Engineer: The starting design is a nanobody against an HPt domain-containing protein from Lachnospiraceae.

Target: MSMVDELKELGANVDEAMQRFMNNAALYEKMLKKLPNMMKGKQVMEAIETGNIDGAIEIAHTLKGVLGNLSITPLYEAYTDIVALLRQNDMEKAKSILENSFPVEEKVAACIEKYQ

Nanobody: QVQLVESGGGLVQAGGSLRLSCAASGFTSILYTMYWYRQAPGKEREWVAAIESYSGTTRYADSVKGRFTISRDNAKNTVYLQMNSLKPEDTAVYYCNVFELPRGGRARDYWGQGTQVTVSA

This is the structural model for those sequences.
Amino acid sequence: MSMVDELKELGANVDEAMQRFMNNAALYEKMLKKLPNMMKGKQVMEAIETGNIDGAIEIAHTLKGVLGNLSITPLYEAYTDIVALLRQNDMEKAKSILENSFPVEEKVAACIEKYQ
Amino acid sequence: QVQLVESGGGLVQAGGSLRLSCAASGFTSILYTMYWYRQAPGKEREWVAAIESYSGTTRYADSVKGRFTISRDNAKNTVYLQMNSLKPEDTAVYYCNVFELPRGGRARDYWGQGTQVTVSA
Repeated sequence: MSMVDELKELGANVDEAMQRFMNNAALYEKMLKKLPNMMKGKQVMEAIETGNIDGAIEIAHTLKGVLGNLSITPLYEAYTDIVALLRQNDMEKAKSILENSFPVEEKVAACIEKYQ
Repeated sequence: QVQLVESGGGLVQAGGSLRLSCAASGFTSILYTMYWYRQAPGKEREWVAAIESYSGTTRYADSVKGRFTISRDNAKNTVYLQMNSLKPEDTAVYYCNVFELPRGGRARDYWGQGTQVTVSA
């Protein structure tokens, strides 16, 4: 089982990714290998908890973009909601999504790290 | 379909108490949080209290801590907000809300119709 096959089982939209990367699976895998260093969900949580809401939005919005570009759909959708809720000043719901996302973030990062 | 039916609002003097109820049905997930929000005229809706379905953990906005208590009757799938030591500043439409966190897809957000609470001086 390949890294991409495992990520598909975790919810990655591989068909979308192949369209974006012009069927270059090696390029997609190369870009995926950068994702664990960018997986900053805990830093978003810390920013919220210390009152740095603008910083939380900045980090979360960057993660949303990266996850979208790599077609990690479950996390992209979570960060889409997190950014919207933070902009609405609903910290409680944003934190709830973020905590629910941590296990998925860990599984995605662990999957990629296995193939480093 | 998720359905939320709120009741218990009304007019009360400052220092008084009210208990709001929210009967909820139609959930397909066990991972959800039930909330109370409120919206005063001309103001944005604000969070008041939360109770998690699986753990029973409760949380409160600072403005209501020590005065409001959220609880749940598991047998009736009903959430309550006991409001004590009410102040005129608590005057608002109170909304029951269910926030369902599915395994995949976007979070699902269900709102009741709201119930008016008016606290007179």

How does it sit?

Analyst: Its CDR3 lies against target Glu77, Thr80, Asp81, Ile97 and Asn100. Binder Tyr35, Tyr37, Asn97, Phe99 and Asp109 surround target Lys93, while binder Trp47 and Arg59 meet target Glu92. Numbering is sequential along each chain, not by an antibody scheme. All structures and outcomes here are computed predictions about the interface, not measurements.

Engineer: What does Y35E+F99T+R106N do to the binder?

Analyst: Tyr35 and Phe99 rest against target Lys93, Phe99 also meets Ile97, and Arg106 forms a salt bridge with target Asp81. Predicted affinity decreases sharply, and no reliable pose emerges. Losing two rings and a charge pair together may explain it.

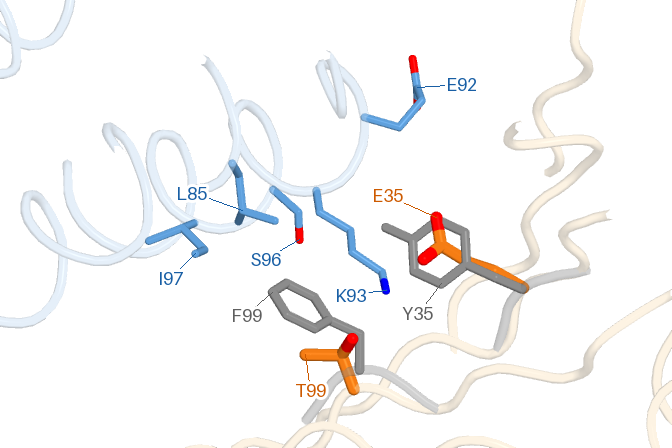
F99T and Y35E are overlaid on the starting pose near target Lys93 and Ile97, with old side chains gray, new ones orange and target residues blue. In every panel, a dashed line is a polar contact in that particular model; a bond that most other predictions lack is treated as absent in the text.

Engineer: And S53G?

Analyst: Ser53, in CDR2, makes no lasting target contact. Predicted affinity is essentially unchanged. Glycine makes none either, so the starting design remains the current lead.

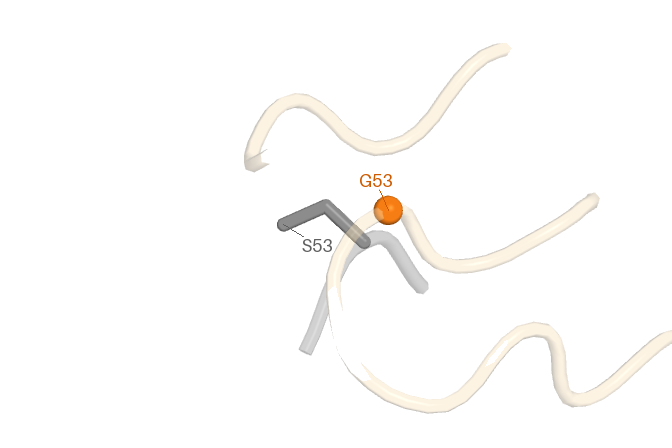
S53G is shown, with no target residue close enough to draw.

Engineer: What about Y35F+F99V+G105D?

Analyst: This changes both rings at target Lys93, plus Gly105, whose backbone hydrogen-bonds to target Glu77. The mutant underperforms badly in silico, with no dependable pose. Valine may pack too loosely, or aspartate may repel Glu77.

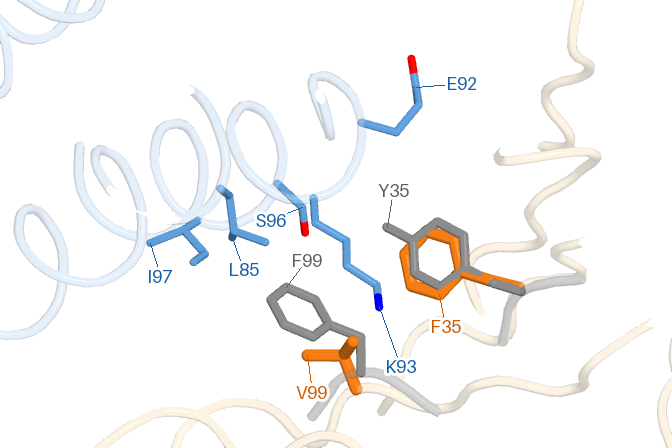
F99V and Y35F are overlaid on the starting pose near target Lys93 and Ile97.

Engineer: How does Y35H+P102L+G105A fare?

Analyst: Tyr35 contacts target Lys93 and Gly105 target Glu77, while Pro102 has no steady partner. Predicted affinity decreases steeply. The placement is uncertain, so contacts cannot explain it, though replacing proline and glycine could reshape CDR3.

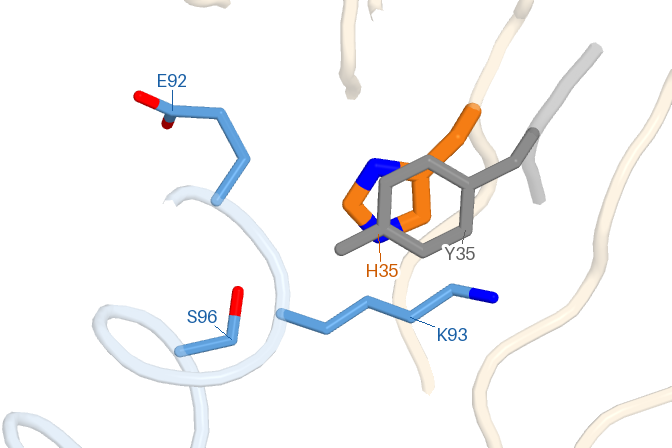
Y35H appears beside target Glu92, Lys93 and Ser96.

Engineer: And R59Y alone?

Analyst: Arg59, in CDR2, forms a salt bridge with target Glu92. In silico, the mutant underperforms by a wide margin and lacks a convincing pose, probably because neutral tyrosine cannot complement that negative charge.

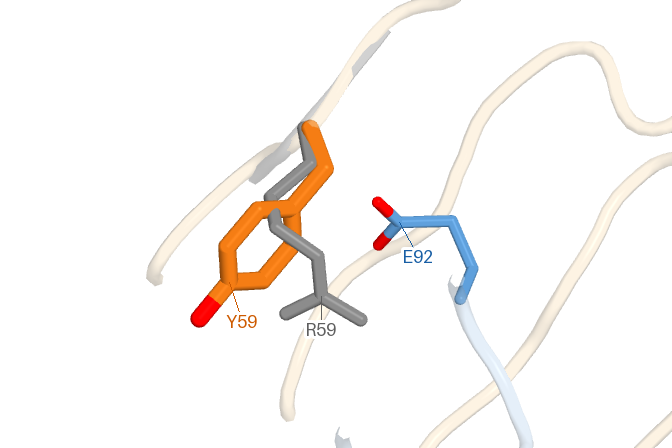
R59Y is overlaid on the starting pose beside target Glu92.

Engineer: What comes of Y35R+R106K+D109I?

Analyst: Tyr35 lies against target Lys93, while Arg106 and Asp109 pair with target Asp81 and Lys93, respectively. Predicted affinity decreases greatly, leaving the pose unresolved. Adding positive charge beside Lys93 while removing its acidic partner is a plausible cause.

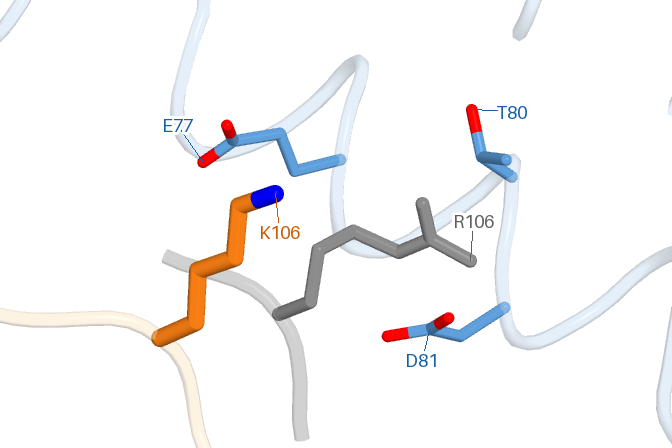
R106K is overlaid on the starting pose near target Glu77, Thr80 and Asp81.

Engineer: What about L101I?

Analyst: Leu101, in CDR3, leans on target Asn100. The mutant outperforms the start in silico and becomes the current lead. Ile101 contacts target Ser96 and Ile97 as well as Asn100, suggesting that branching nearer the backbone suits this helix surface.

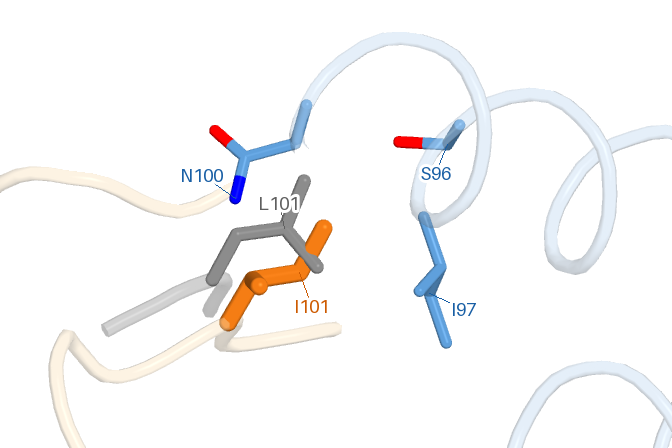
L101I appears with target Ser96, Ile97 and Asn100.

Engineer: And N97S on top of that?

Analyst: Binder Asn97 hydrogen-bonds to target Lys93. Predicted affinity decreases sharply, with no trustworthy pose. The shorter serine may reach the lysine poorly in these surroundings, although no contacts confirm that.

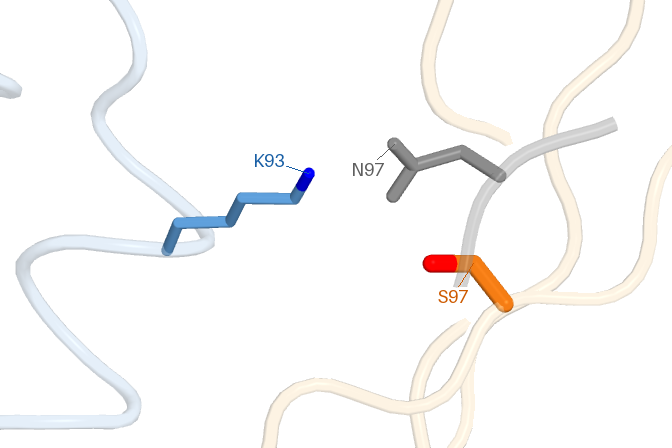
N97S appears beside target Lys93.

Engineer: How about T33V+N97S+F99L?

Analyst: Thr33, in CDR1, has no steady contact, Asn97 bonds to target Lys93, and Phe99 covers target Lys93 and Ile97. Predicted affinity increases greatly, and all three mutations join L101I in the current lead.

Ser97 and Leu99 keep their predecessors' contacts, and Val33 grazes target Ser96. Binder Tyr35 gains packing against target Glu92 and a hydrogen bond to Ser96, while binder Ala107 reaches target Ile97. Smaller side chains may let the surfaces settle together. No single mutation earns the credit, and serine's effect apparently depends on its neighbors.

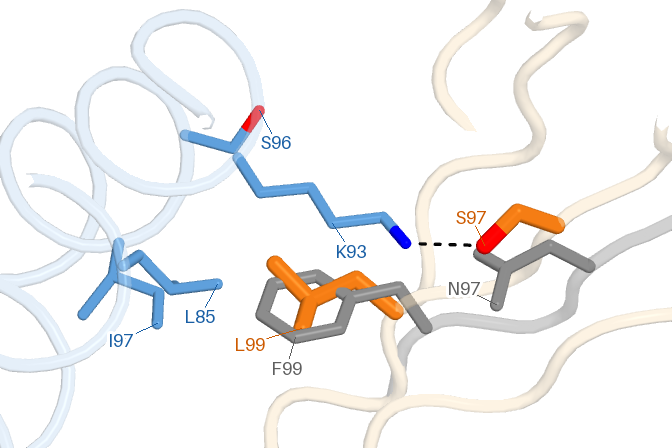
F99L and N97S appear near target Leu85, Lys93, Ser96 and Ile97.

Engineer: What does R59K do?

Analyst: Arg59 now bonds to target Ser96 as well as Glu92. The mutant performs about equally in silico and is not carried forward. Lysine loses the Ser96 bond and approaches the like-charged target Lys95, but keeps the salt bridge, which seems to matter most.

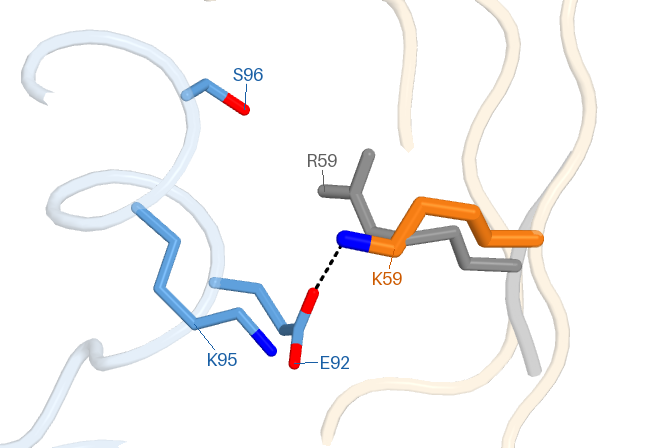
R59K appears with target Glu92, Lys95 and Ser96.

Engineer: And I101Y?

Analyst: In the current lead, Ile101 only brushes target Ser96, Ile97 and Asn100. Predicted affinity decreases. Tyrosine presses against all three and hydrogen-bonds to the Ser96 backbone, but binder Gly105 loses its bond to target Glu77. The bulky ring may displace the loop.

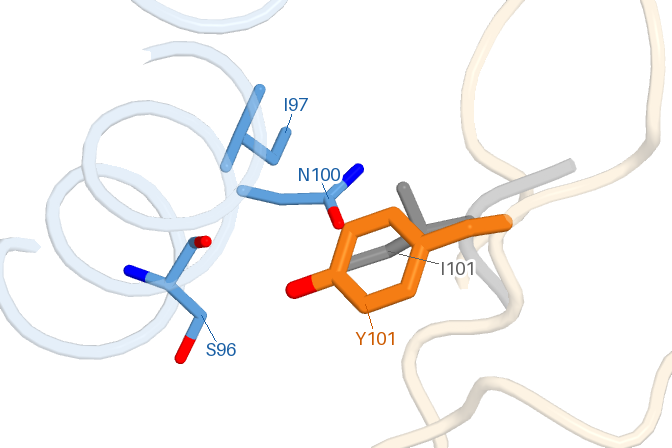
I101Y appears with target Ser96, Ile97 and Asn100.

Engineer: What about V33F+R59T+G104E?

Analyst: Val33 skims target Ser96, Gly104 skims target Glu77, and Arg59 bonds to target Glu92 and Ser96. The mutant underperforms heavily in silico. Phe33 rests on Ser96 and Glu104 stays marginal, but Thr59 has no steady contact and binder Tyr35 leaves Glu92. Losing that hold on Glu92 likely contributes.

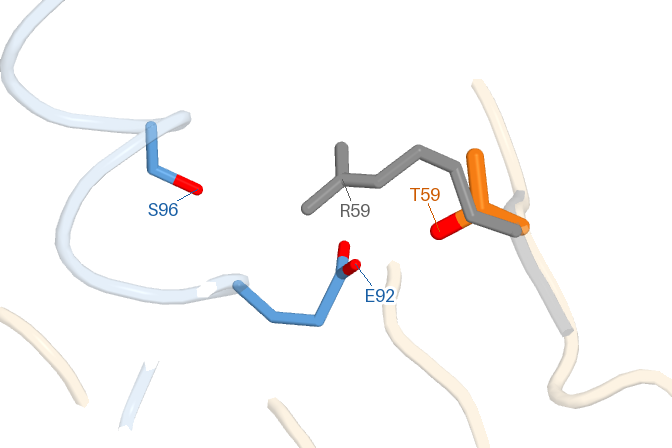
R59T appears near target Glu92 and Ser96.

Engineer: And E52R+R59Y+D109S?

Analyst: Glu52 sits near the like-charged target Glu99, while Arg59 and Asp109 pair with target Glu92 and Lys93. There is a large decrease in predicted affinity and no credible pose. Losing two salt bridges probably outweighs any relief of repulsion.

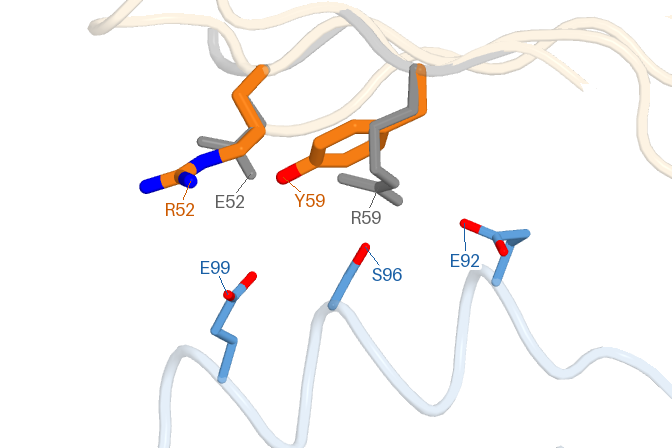
R59Y and E52R are overlaid on the current lead's pose near target Glu92, Ser96 and Glu99.

Engineer: How does Y35F fare alone?

Analyst: Tyr35 lies against target Glu92 and Lys93 and hydrogen-bonds to Ser96. Predicted affinity holds about level, and the current lead stays. Phenylalanine keeps the packing without the bond, suggesting the ring matters more than the hydroxyl.

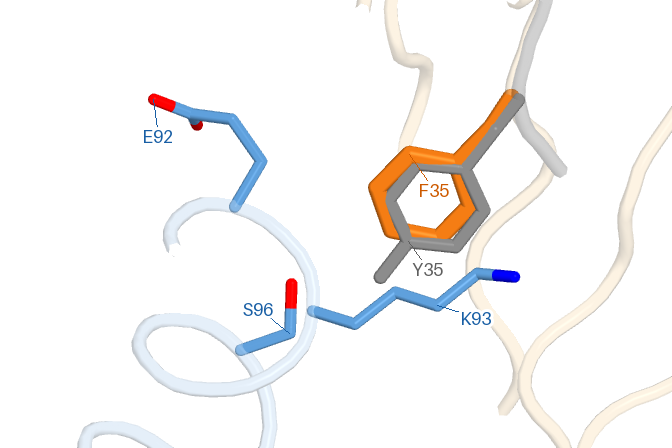
Y35F appears with target Glu92, Lys93 and Ser96.

Engineer: What about L31K+L99F+G104D?

Analyst: Leu31 and Gly104 lightly touch target Asn100 and Glu77, respectively, and Leu99 meets target Lys93 and Ile97. This mutant underperforms in silico. Lys31 hydrogen-bonds to Asn100, Asp104 stays peripheral and Phe99 adds target Leu85, but binder Ala107 loses Ile97. The larger ring may crowd CDR3, though its effect is not isolated.

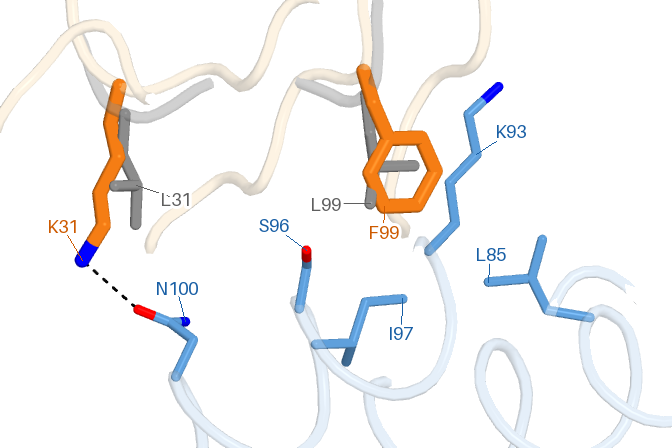
L99F and L31K appear near target Leu85, Lys93, Ile97 and Asn100.

Engineer: And L31Y+V33I+Y35N?

Analyst: In CDR1, Leu31 grazes target Asn100, Val33 grazes target Ser96, and Tyr35 engages target Glu92, Lys93 and Ser96. Predicted affinity decreases. Tyr31 settles against Asn100 and Ile33 still skims Ser96, but Asn35 only brushes Lys93. Extra contact at the edge seemingly cannot replace the central ring.

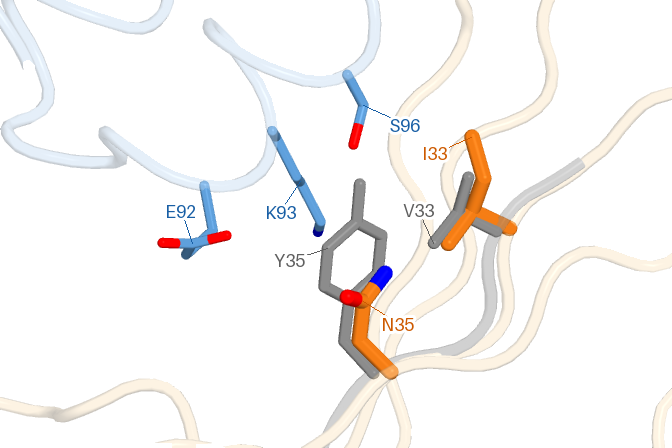
Y35N and V33I appear near target Glu92, Lys93 and Ser96.

Engineer: What does Y35V+G105D+A107L do?

Analyst: Besides that central ring, it replaces Gly105 and Ala107, whose backbones bond to target Glu77 and Asp81; Ala107 also touches target Ile97. The mutant underperforms severely in silico, without a reliable pose. Ring loss, crowding and repulsion from Glu77 are all possible causes.

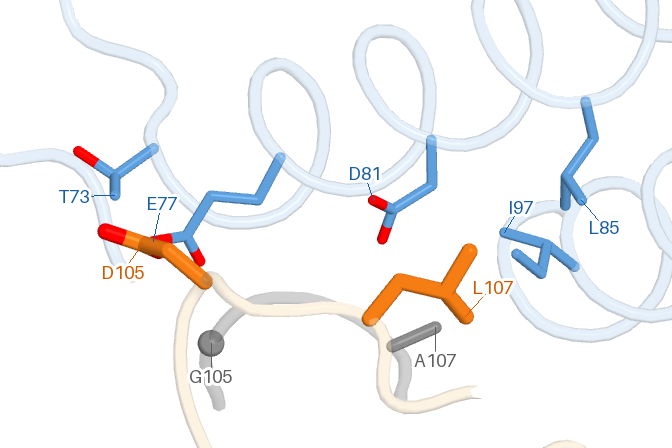
A107L and G105D are overlaid on the current lead's pose near target Glu77, Asp81 and Ile97.

Engineer: Which design is best overall?

Analyst: T33V+N97S+F99L+L101I, which far outperforms the start in silico and has a confidently predicted interface.

Its sequence: QVQLVESGGGLVQAGGSLRLSCAASGFTSILYVMYWYRQAPGKEREWVAAIESYSGTTRYADSVKGRFTISRDNAKNTVYLQMNSLKPEDTAVYYCSVLEIPRGGRARDYWGQGTQVTVSA

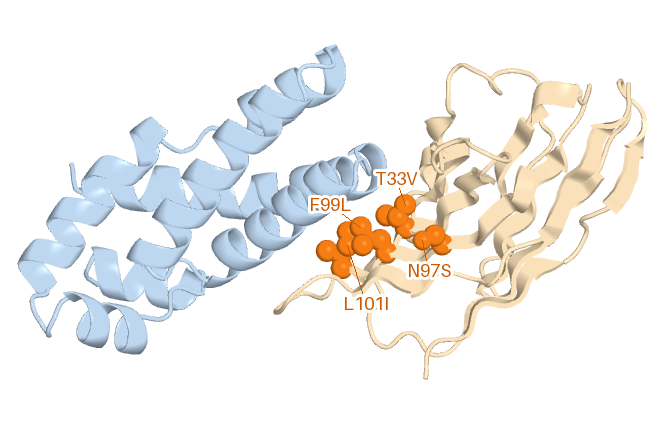
The final complex shows the target in pale blue, the binder in pale orange and the mutated side chains as orange spheres.

Engineer: So what does this target want from a binder?

Analyst: The predictions favor enclosing target Lys93 with an aromatic ring at binder position 35, an acidic Asp109, and Ser97 with Leu99, a pair favored in combination with Val33. For target Glu92, they favor arginine or lysine at position 59. Framework Tyr37 and Trp47 contact this patch too, but their importance is untested.

Along CDR3, the favored design has isoleucine at 101, Arg106 paired with target Asp81, and small Gly105 and Ala107 making backbone hydrogen bonds. The predictions disfavor a neutral residue at 59, tyrosine at 101 and N97S alone, along with combinations that remove the six-membered ring at 35, break salt bridges or enlarge the small loop residues.